Designing a minibinder against an ArsR family transcriptional regulator

The target is an ArsR family transcriptional regulator from Thermodesulfobacteriota.

Target sequence: METLAFFFKALADPTRLRILRCLTHGELCVCDIMAALDMPQSTVSRHLATLRHAGLVAGRRGGKWMYYRLAEQDSHLAGSVAEMLTGPGSPLHDFPEARGDESRLRHHFETKDAAKCD

Starting binder sequence: RRERIEELLRRLPGPDSARFFAGMFRWMKAFLRRLFASKGIELSDSEIEEKGEEILELVLESMIEDREAAQ

Folding the sequences together gives this model.
Amino acid sequence: METLAFFFKALADPTRLRILRCLTHGELCVCDIMAALDMPQSTVSRHLATLRHAGLVAGRRGGKWMYYRLAEQDSHLAGSVAEMLTGPGSPLHDFPEARGDESRLRHHFETKDAAKCD
Amino acid sequence: RRERIEELLRRLPGPDSARFFAGMFRWMKAFLRRLFASKGIELSDSEIEEKGEEILELVLESMIEDREAAQ
């Protein structure tokens, strides 16, 4: 139970769930996440560190920028997290400020300067 | 246990804490059912509820403890 409590504690924050939901679409750099959530880099980076510590995301350096993806797992855990964040049972359905994340991310990529994260 | 959870929720800041954690609890129960099913264990609805409440209480206590330590 304490191992599951640690796992769920990392998920018990609306901002961290919004980050994870964004990552269900693929690997993102910090600037992509900042644009989607409309949040400053310091806030986004702090939450990413918490998620990485809990084993929920993995980071890699891509040139001068850090890129993040959902952590790969041997069980159905990754699929379960992704499904629950985007499906009808999502805790984010009860959190109105998260409703614009997907549109902001899409708009960001549609208008993104190719050199912006580089 | 439910009364303890409700008391812990009242101690968290923010206007939406109870609403957010209600959604989290529903999600947590669905996740636990899938996790145990993947291990060949089918839990009853009452067993899922009890395990979910146990985990939620631990999560909330830990969050409040962290918050109080930072003050």

All structures and effects on binding here come from prediction, not experiment.

Round 1 makes four changes to the starting binder. G23Q and W27L, in helix 2, replace a glycine that grazes target G89, P91 and D94 and a tryptophan lying against target F8, L11, V81, M84 and P91. R34A, further along, removes a salt bridge to target E83, and L58R, in helix 3, replaces a leucine touching target A5. The variant comes out ahead in the prediction and becomes the template, the design on which further changes are made. Q23 meets target P91, L27 sits against target E83, M84 and P91, and R58 forms a salt bridge with target E2. Credit cannot be divided among the four.

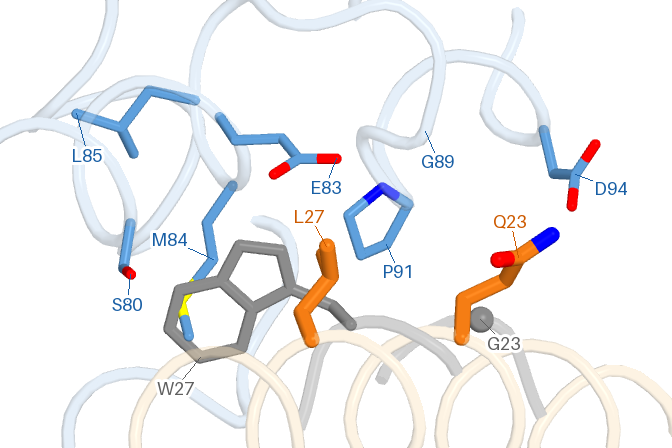
W27L and G23Q near target E83, M84, P91 and D94, with old side chains in gray, new ones in orange and target residues in blue. Dashes in these pictures mark polar contacts in a single prediction; some don't hold up in repeat predictions, and the text doesn't count them.

Round 2 tries A30F in helix 2, where the alanine only brushes target S80. Predicted affinity increases, and this becomes the template. F30 reaches target E83, M84, G89, S90 and P91, so the ring probably buries a patch at the end of a target helix and in the following loop that alanine leaves uncovered.

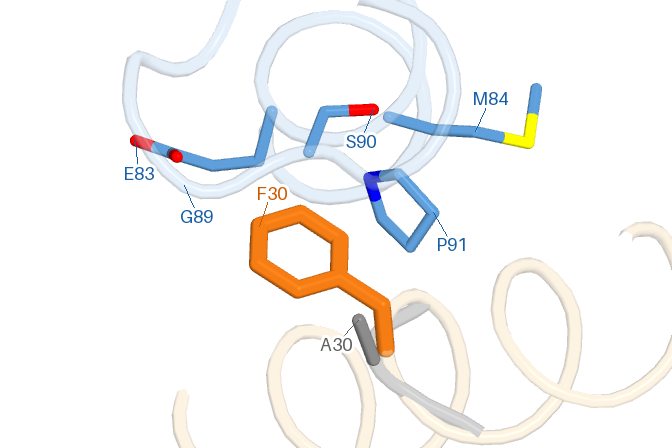
A30F with target E83, M84, G89, S90 and P91, the old binder superimposed on the new pose.

Round 3 combines F21Y, Q23N, F31K and R58K. In the template, F21 touches target A12, Q23 hydrogen-bonds to the backbone of target D94, F31 lies among target F7, F8, S80, V81 and M84, and R58 pairs with target E2. The variant is a far poorer predicted binder and cannot be placed reliably on the target. A charged lysine in the largely hydrophobic site of F31 is the likeliest cause, though it is not tested alone.

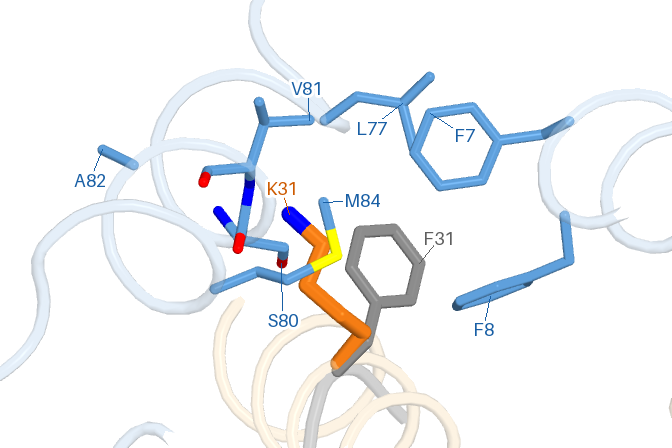
F31K near target F7, F8, S80, V81 and M84, the variant superimposed on the earlier design's pose.

Round 4 tests R58M, giving up the salt bridge to target E2. Predicted affinity is about the same, and the template keeps R58. The methionine rests against target M1, E2 and A5, which suggests that packing can stand in for the charge pair here.

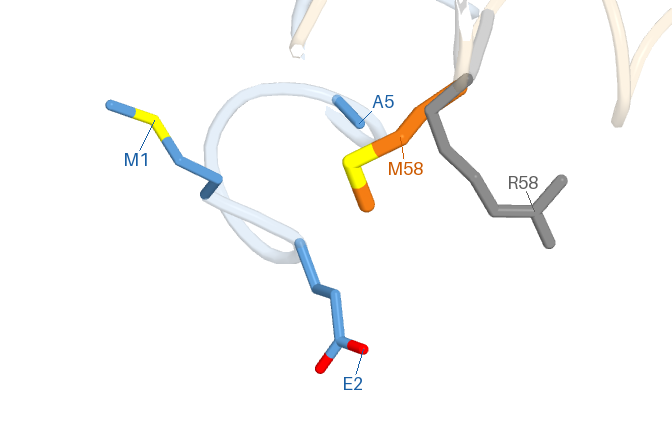
R58M beside target M1, E2 and A5.

Round 5 makes A34T at an alanine that touches target S80. The predicted effect is neutral, so A34 stays. Threonine reaches target E83 as well as S80, but the extra contact seems to be worth little.

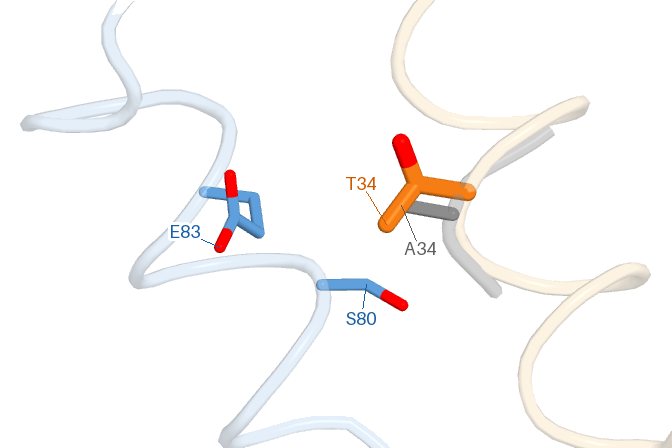
A34T beside target S80 and E83.

Round 6 pairs F21L, at the ring against target A12, with K51H, at a helix 3 lysine that skims target M1. The pair is expected to hurt a great deal and is dropped. H51 meets target M1, while L21 has no lasting contact with the target. Losing the ring may cost both the A12 contact and support within the binder, but the two changes are not separated.

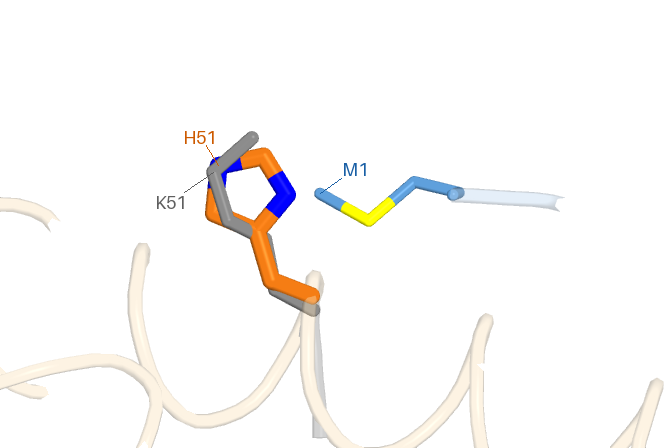
K51H beside target M1.

Round 7 brings R26Q, F30D, L32F and E54Y. R26 touches target P91, F30 covers the patch around target M84 and P91, L32 grazes target L4, and E54 touches target M1. The design comes out far behind in the prediction. F32 reaches target M1 and L4, and Y54 stays on M1, but Q26 and D30 both lose touch with the target. F30D is the main suspect, since it removes the ring that helped in round 2 and brings a negative charge toward target E83.

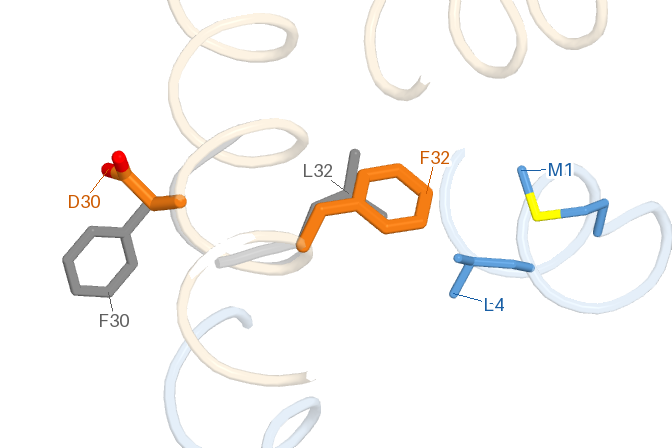
F30D and L32F with target M1 and L4, the old binder superimposed on the new pose.

Round 8 tries Q23R, at the glutamine that touches target F95 and hydrogen-bonds to the backbone of target D94. The prediction is essentially unchanged, and Q23 remains. Arginine lies along target F95 and P96 and forms a salt bridge with target E97, apparently an even trade for the hydrogen bond.

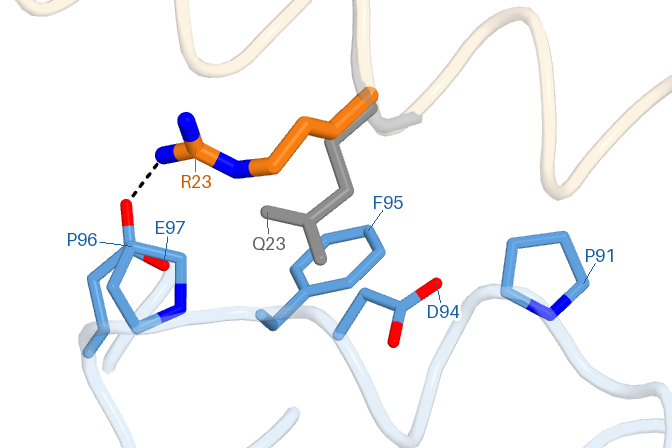
Q23R near target D94, F95, P96 and E97.

Round 9 makes R26A and F36Y in helix 2. R26 lies against target P91, and F36 is off the interface. The result is a better predicted binder and the new template. A26 still touches target P91, Y36 stays clear of the target, and binder R19 gains contact with target P96. Trimming the arginine may let the helix settle against this part of the target, but the contacts do not show which change matters.

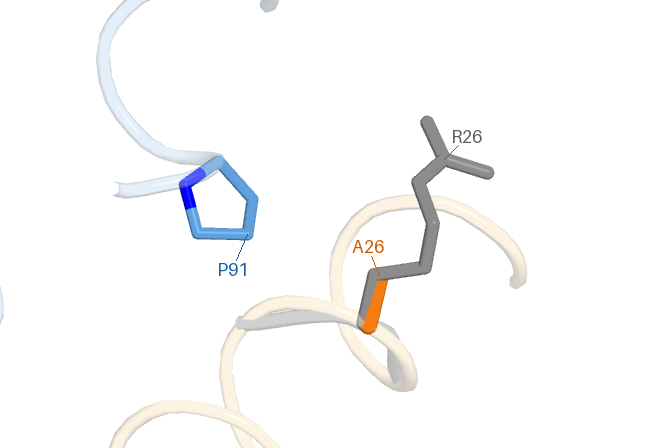
R26A beside target P91.

Round 10 combines Q23R, F31M, E54L and V59T. Q23 bonds to the backbone of target D94, F31 fills the site around target F7, F8 and M84, E54 brushes target M1, and V59 touches target A5, F8 and K9. Predicted affinity decreases, and the template stands. R23 takes up target E97 while binder R19 loses its own salt bridge to it. M31 stays in the site, L54 is off the target, and T59 loses target A5. As Q23R was neutral alone, the loss of the ring at 31 or the added hydroxyl at 59 seems more likely to be responsible.

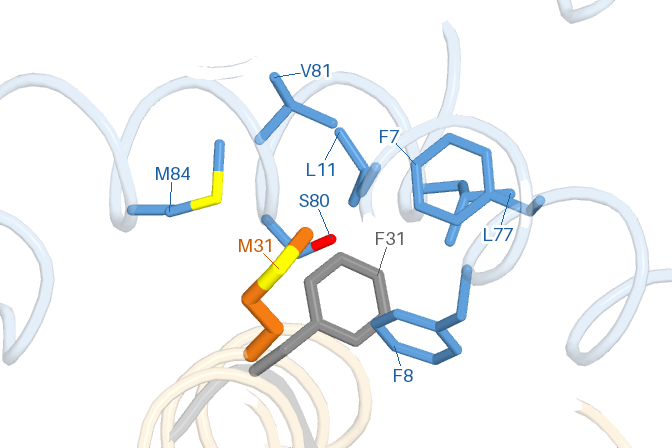
F31M among target F7, F8, L11, S80, V81 and M84.

Round 11 introduces E6A in helix 1, P13S and P15Q in the following loop, and M63S in helix 3. Of the old residues only M63 reaches the target, lightly, at K9 and A12. The predicted effect is strongly negative. S63 still grazes target K9 and the other three remain away from the interface, so contacts explain little. The prolines may hold the loop in a shape that positions helix 2.

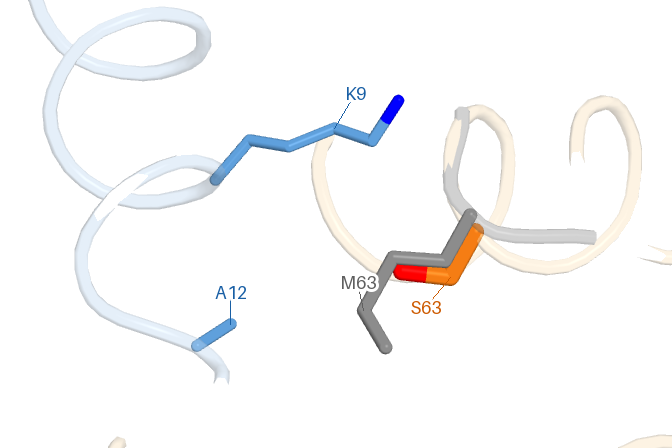
M63S near target K9 and A12.

Round 12 makes L27F, E54Q, V59T and D66E. L27 nestles against target M84, P91 and L92, E54 skims target M1, V59 touches target A5, F8 and K9, and D66 forms a salt bridge with target K9. This set comes out well behind in the prediction. E66 keeps the bridge, Q54 meets target M1, and T59 again loses target A5. F27 turns toward target F8, L11, S80, V81 and M84, and binder R19 and Q23 lose their polar links to the target. The ring may be crowding the site used by binder F31.

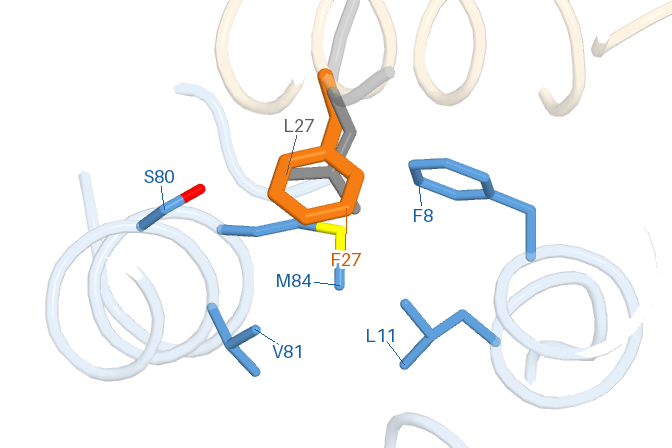
L27F with target F8, L11, S80, V81 and M84, the old binder superimposed on the new pose.

Round 13 puts L27F together with R19I, L35M and S62R. L27 touches target M84, P91 and L92, R19 pairs with target E97, L35 touches target S80, and S62 hydrogen-bonds to target K9. Predicted affinity decreases sharply, and no dependable binding arrangement emerges. Besides adding bulk at 27, the set removes a salt bridge and puts a positive charge beside target K9, and any of these could contribute.

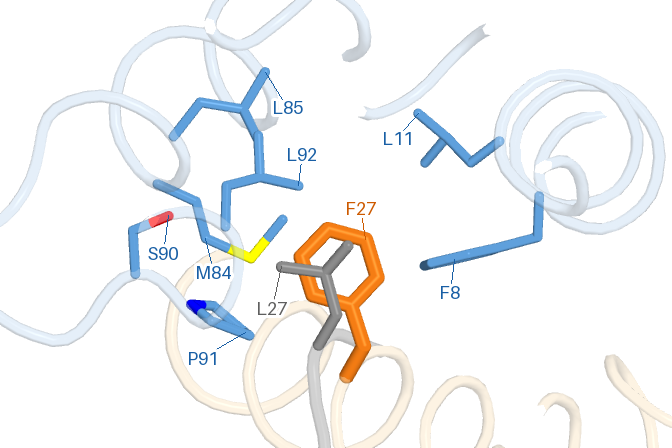
L27F near target F8, L11, M84, P91 and L92.

Round 14 tests M24R alone, at a helix 2 methionine lying against target L11, A12 and F95. The change is expected to hurt badly. Arginine touches target L17 and F95 but leaves L11 and A12, and binder R19 loses its bridge to target E97. This hydrophobic site probably cannot compensate for burying a strongly polar group.

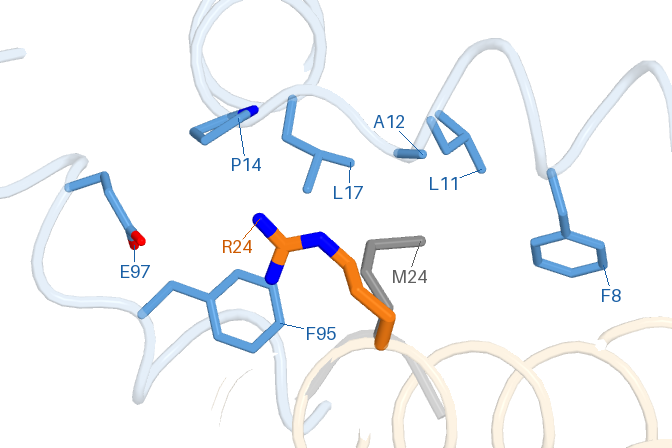
M24R among target L11, A12, L17 and F95.

Round 15 pairs A26P, beside target P91, with I55V, at a helix 3 isoleucine touching target M1, L4 and F8. The variant is a poorer predicted binder. Both new residues keep the same partners, though binder R19 lets go of target P96 and E97. Proline may distort helix 2, or the smaller valine may fill its site less well.

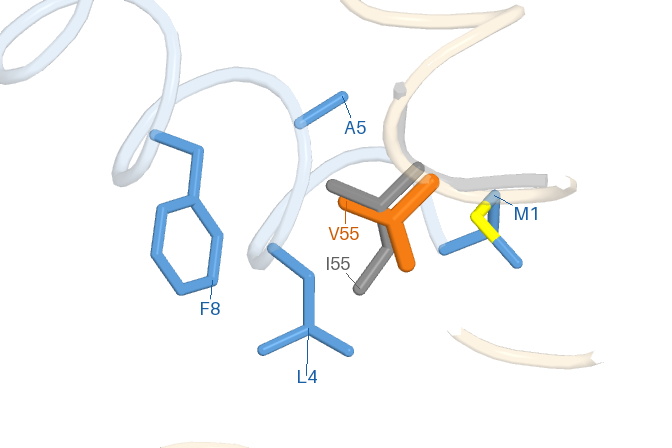
I55V near target M1, L4, A5 and F8.

Round 16 combines M24Q, at the site lined by target L11, A12 and F95, with F30D, at the patch around target M84 and P91. The predicted effect is large and negative, and the binder's placement becomes uncertain. Both changes put polar groups where nonpolar ones met the target, which fits rounds 7 and 14.

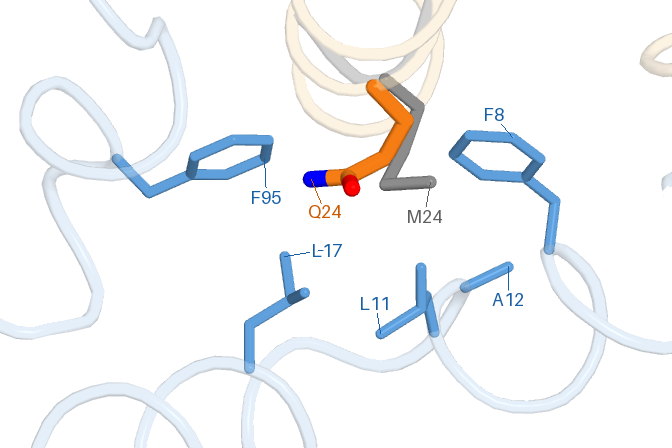
M24Q near target L11, A12 and F95, the variant superimposed on the earlier design's pose.

Round 17 tries I55L, where isoleucine touches target M1, L4 and F8. The variant comes out level in the prediction, and I55 is retained. Leucine keeps those partners and adds target A5, suggesting that either shape serves at this size and hydrophobicity.

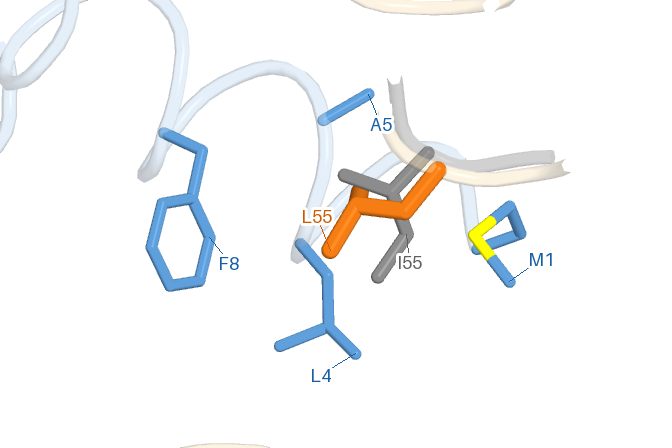
I55L near target M1, L4, A5 and F8.

Round 18 makes L32E, A34G, L35V and I55D. L32 grazes target L4, A34 touches target S80 and E83, L35 makes a backbone hydrogen bond to target S80, and I55 lies against target M1, L4 and F8. Predicted affinity decreases greatly. G34 and V35 come away from the target, D55 keeps only target F8, and E32 hovers by target L4 and F8. Acids facing this hydrophobic surface are probably costly, and glycine may also weaken helix 2.

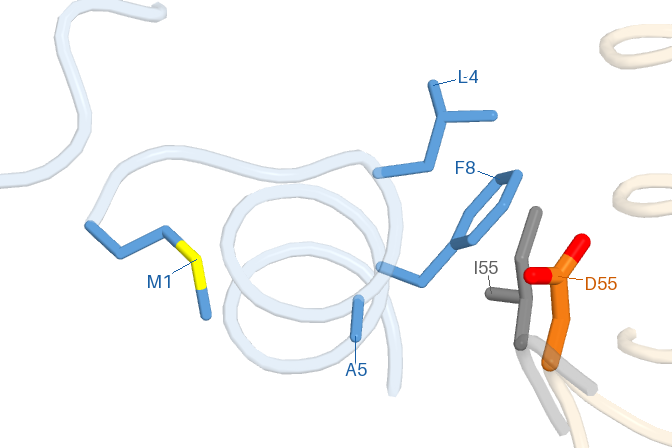
I55D near target M1, L4, A5 and F8.

The best design overall is the template from round 9, which carries G23Q, R26A, W27L, A30F, R34A, F36Y and L58R. It is a far better predicted binder than the starting design, and its interface is modelled with confidence.

Final binder sequence: RRERIEELLRRLPGPDSARFFAQMFALMKFFLRALYASKGIELSDSEIEEKGEEILERVLESMIEDREAAQ

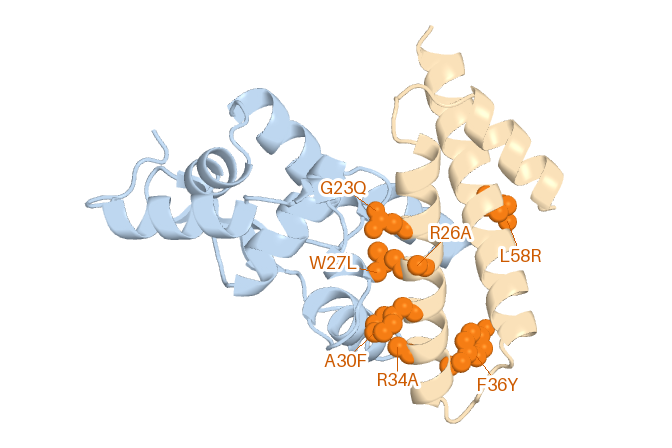
The whole final complex, with the target in pale blue, the binder in pale orange and side chains that differ from the start as orange spheres.

For this target, the predictions favor a hydrophobic face on binder helix 2. The clearest evidence is for an aromatic ring at 30, over target M84 and the G89 to P91 loop, and for a nonpolar side chain such as methionine at 24, against target L11, A12 and F95. Combined changes also support keeping F21 by target A12, leucine at 27 and F31 by target F7 and F8. Binder F20 and M28 add to this face but were never varied. On helix 3, position 55 takes isoleucine or leucine against target M1, L4 and F8, and the best design keeps valine at 59.

The edges allow more choice. Glutamine or arginine serves at 23, alanine or threonine at 34, and arginine or methionine at 58. The best design also has alanine at 26 and polar links from binder R19 to target E97 and from binder S62 and D66 to target K9, though none of these is tested alone. The predictions argue against charged or strongly polar side chains at 24, 30, 31 and 55. More tentatively, they disfavor a ring at 27, proline or glycine substitutions within helix 2, and removal of the prolines in the loop before it.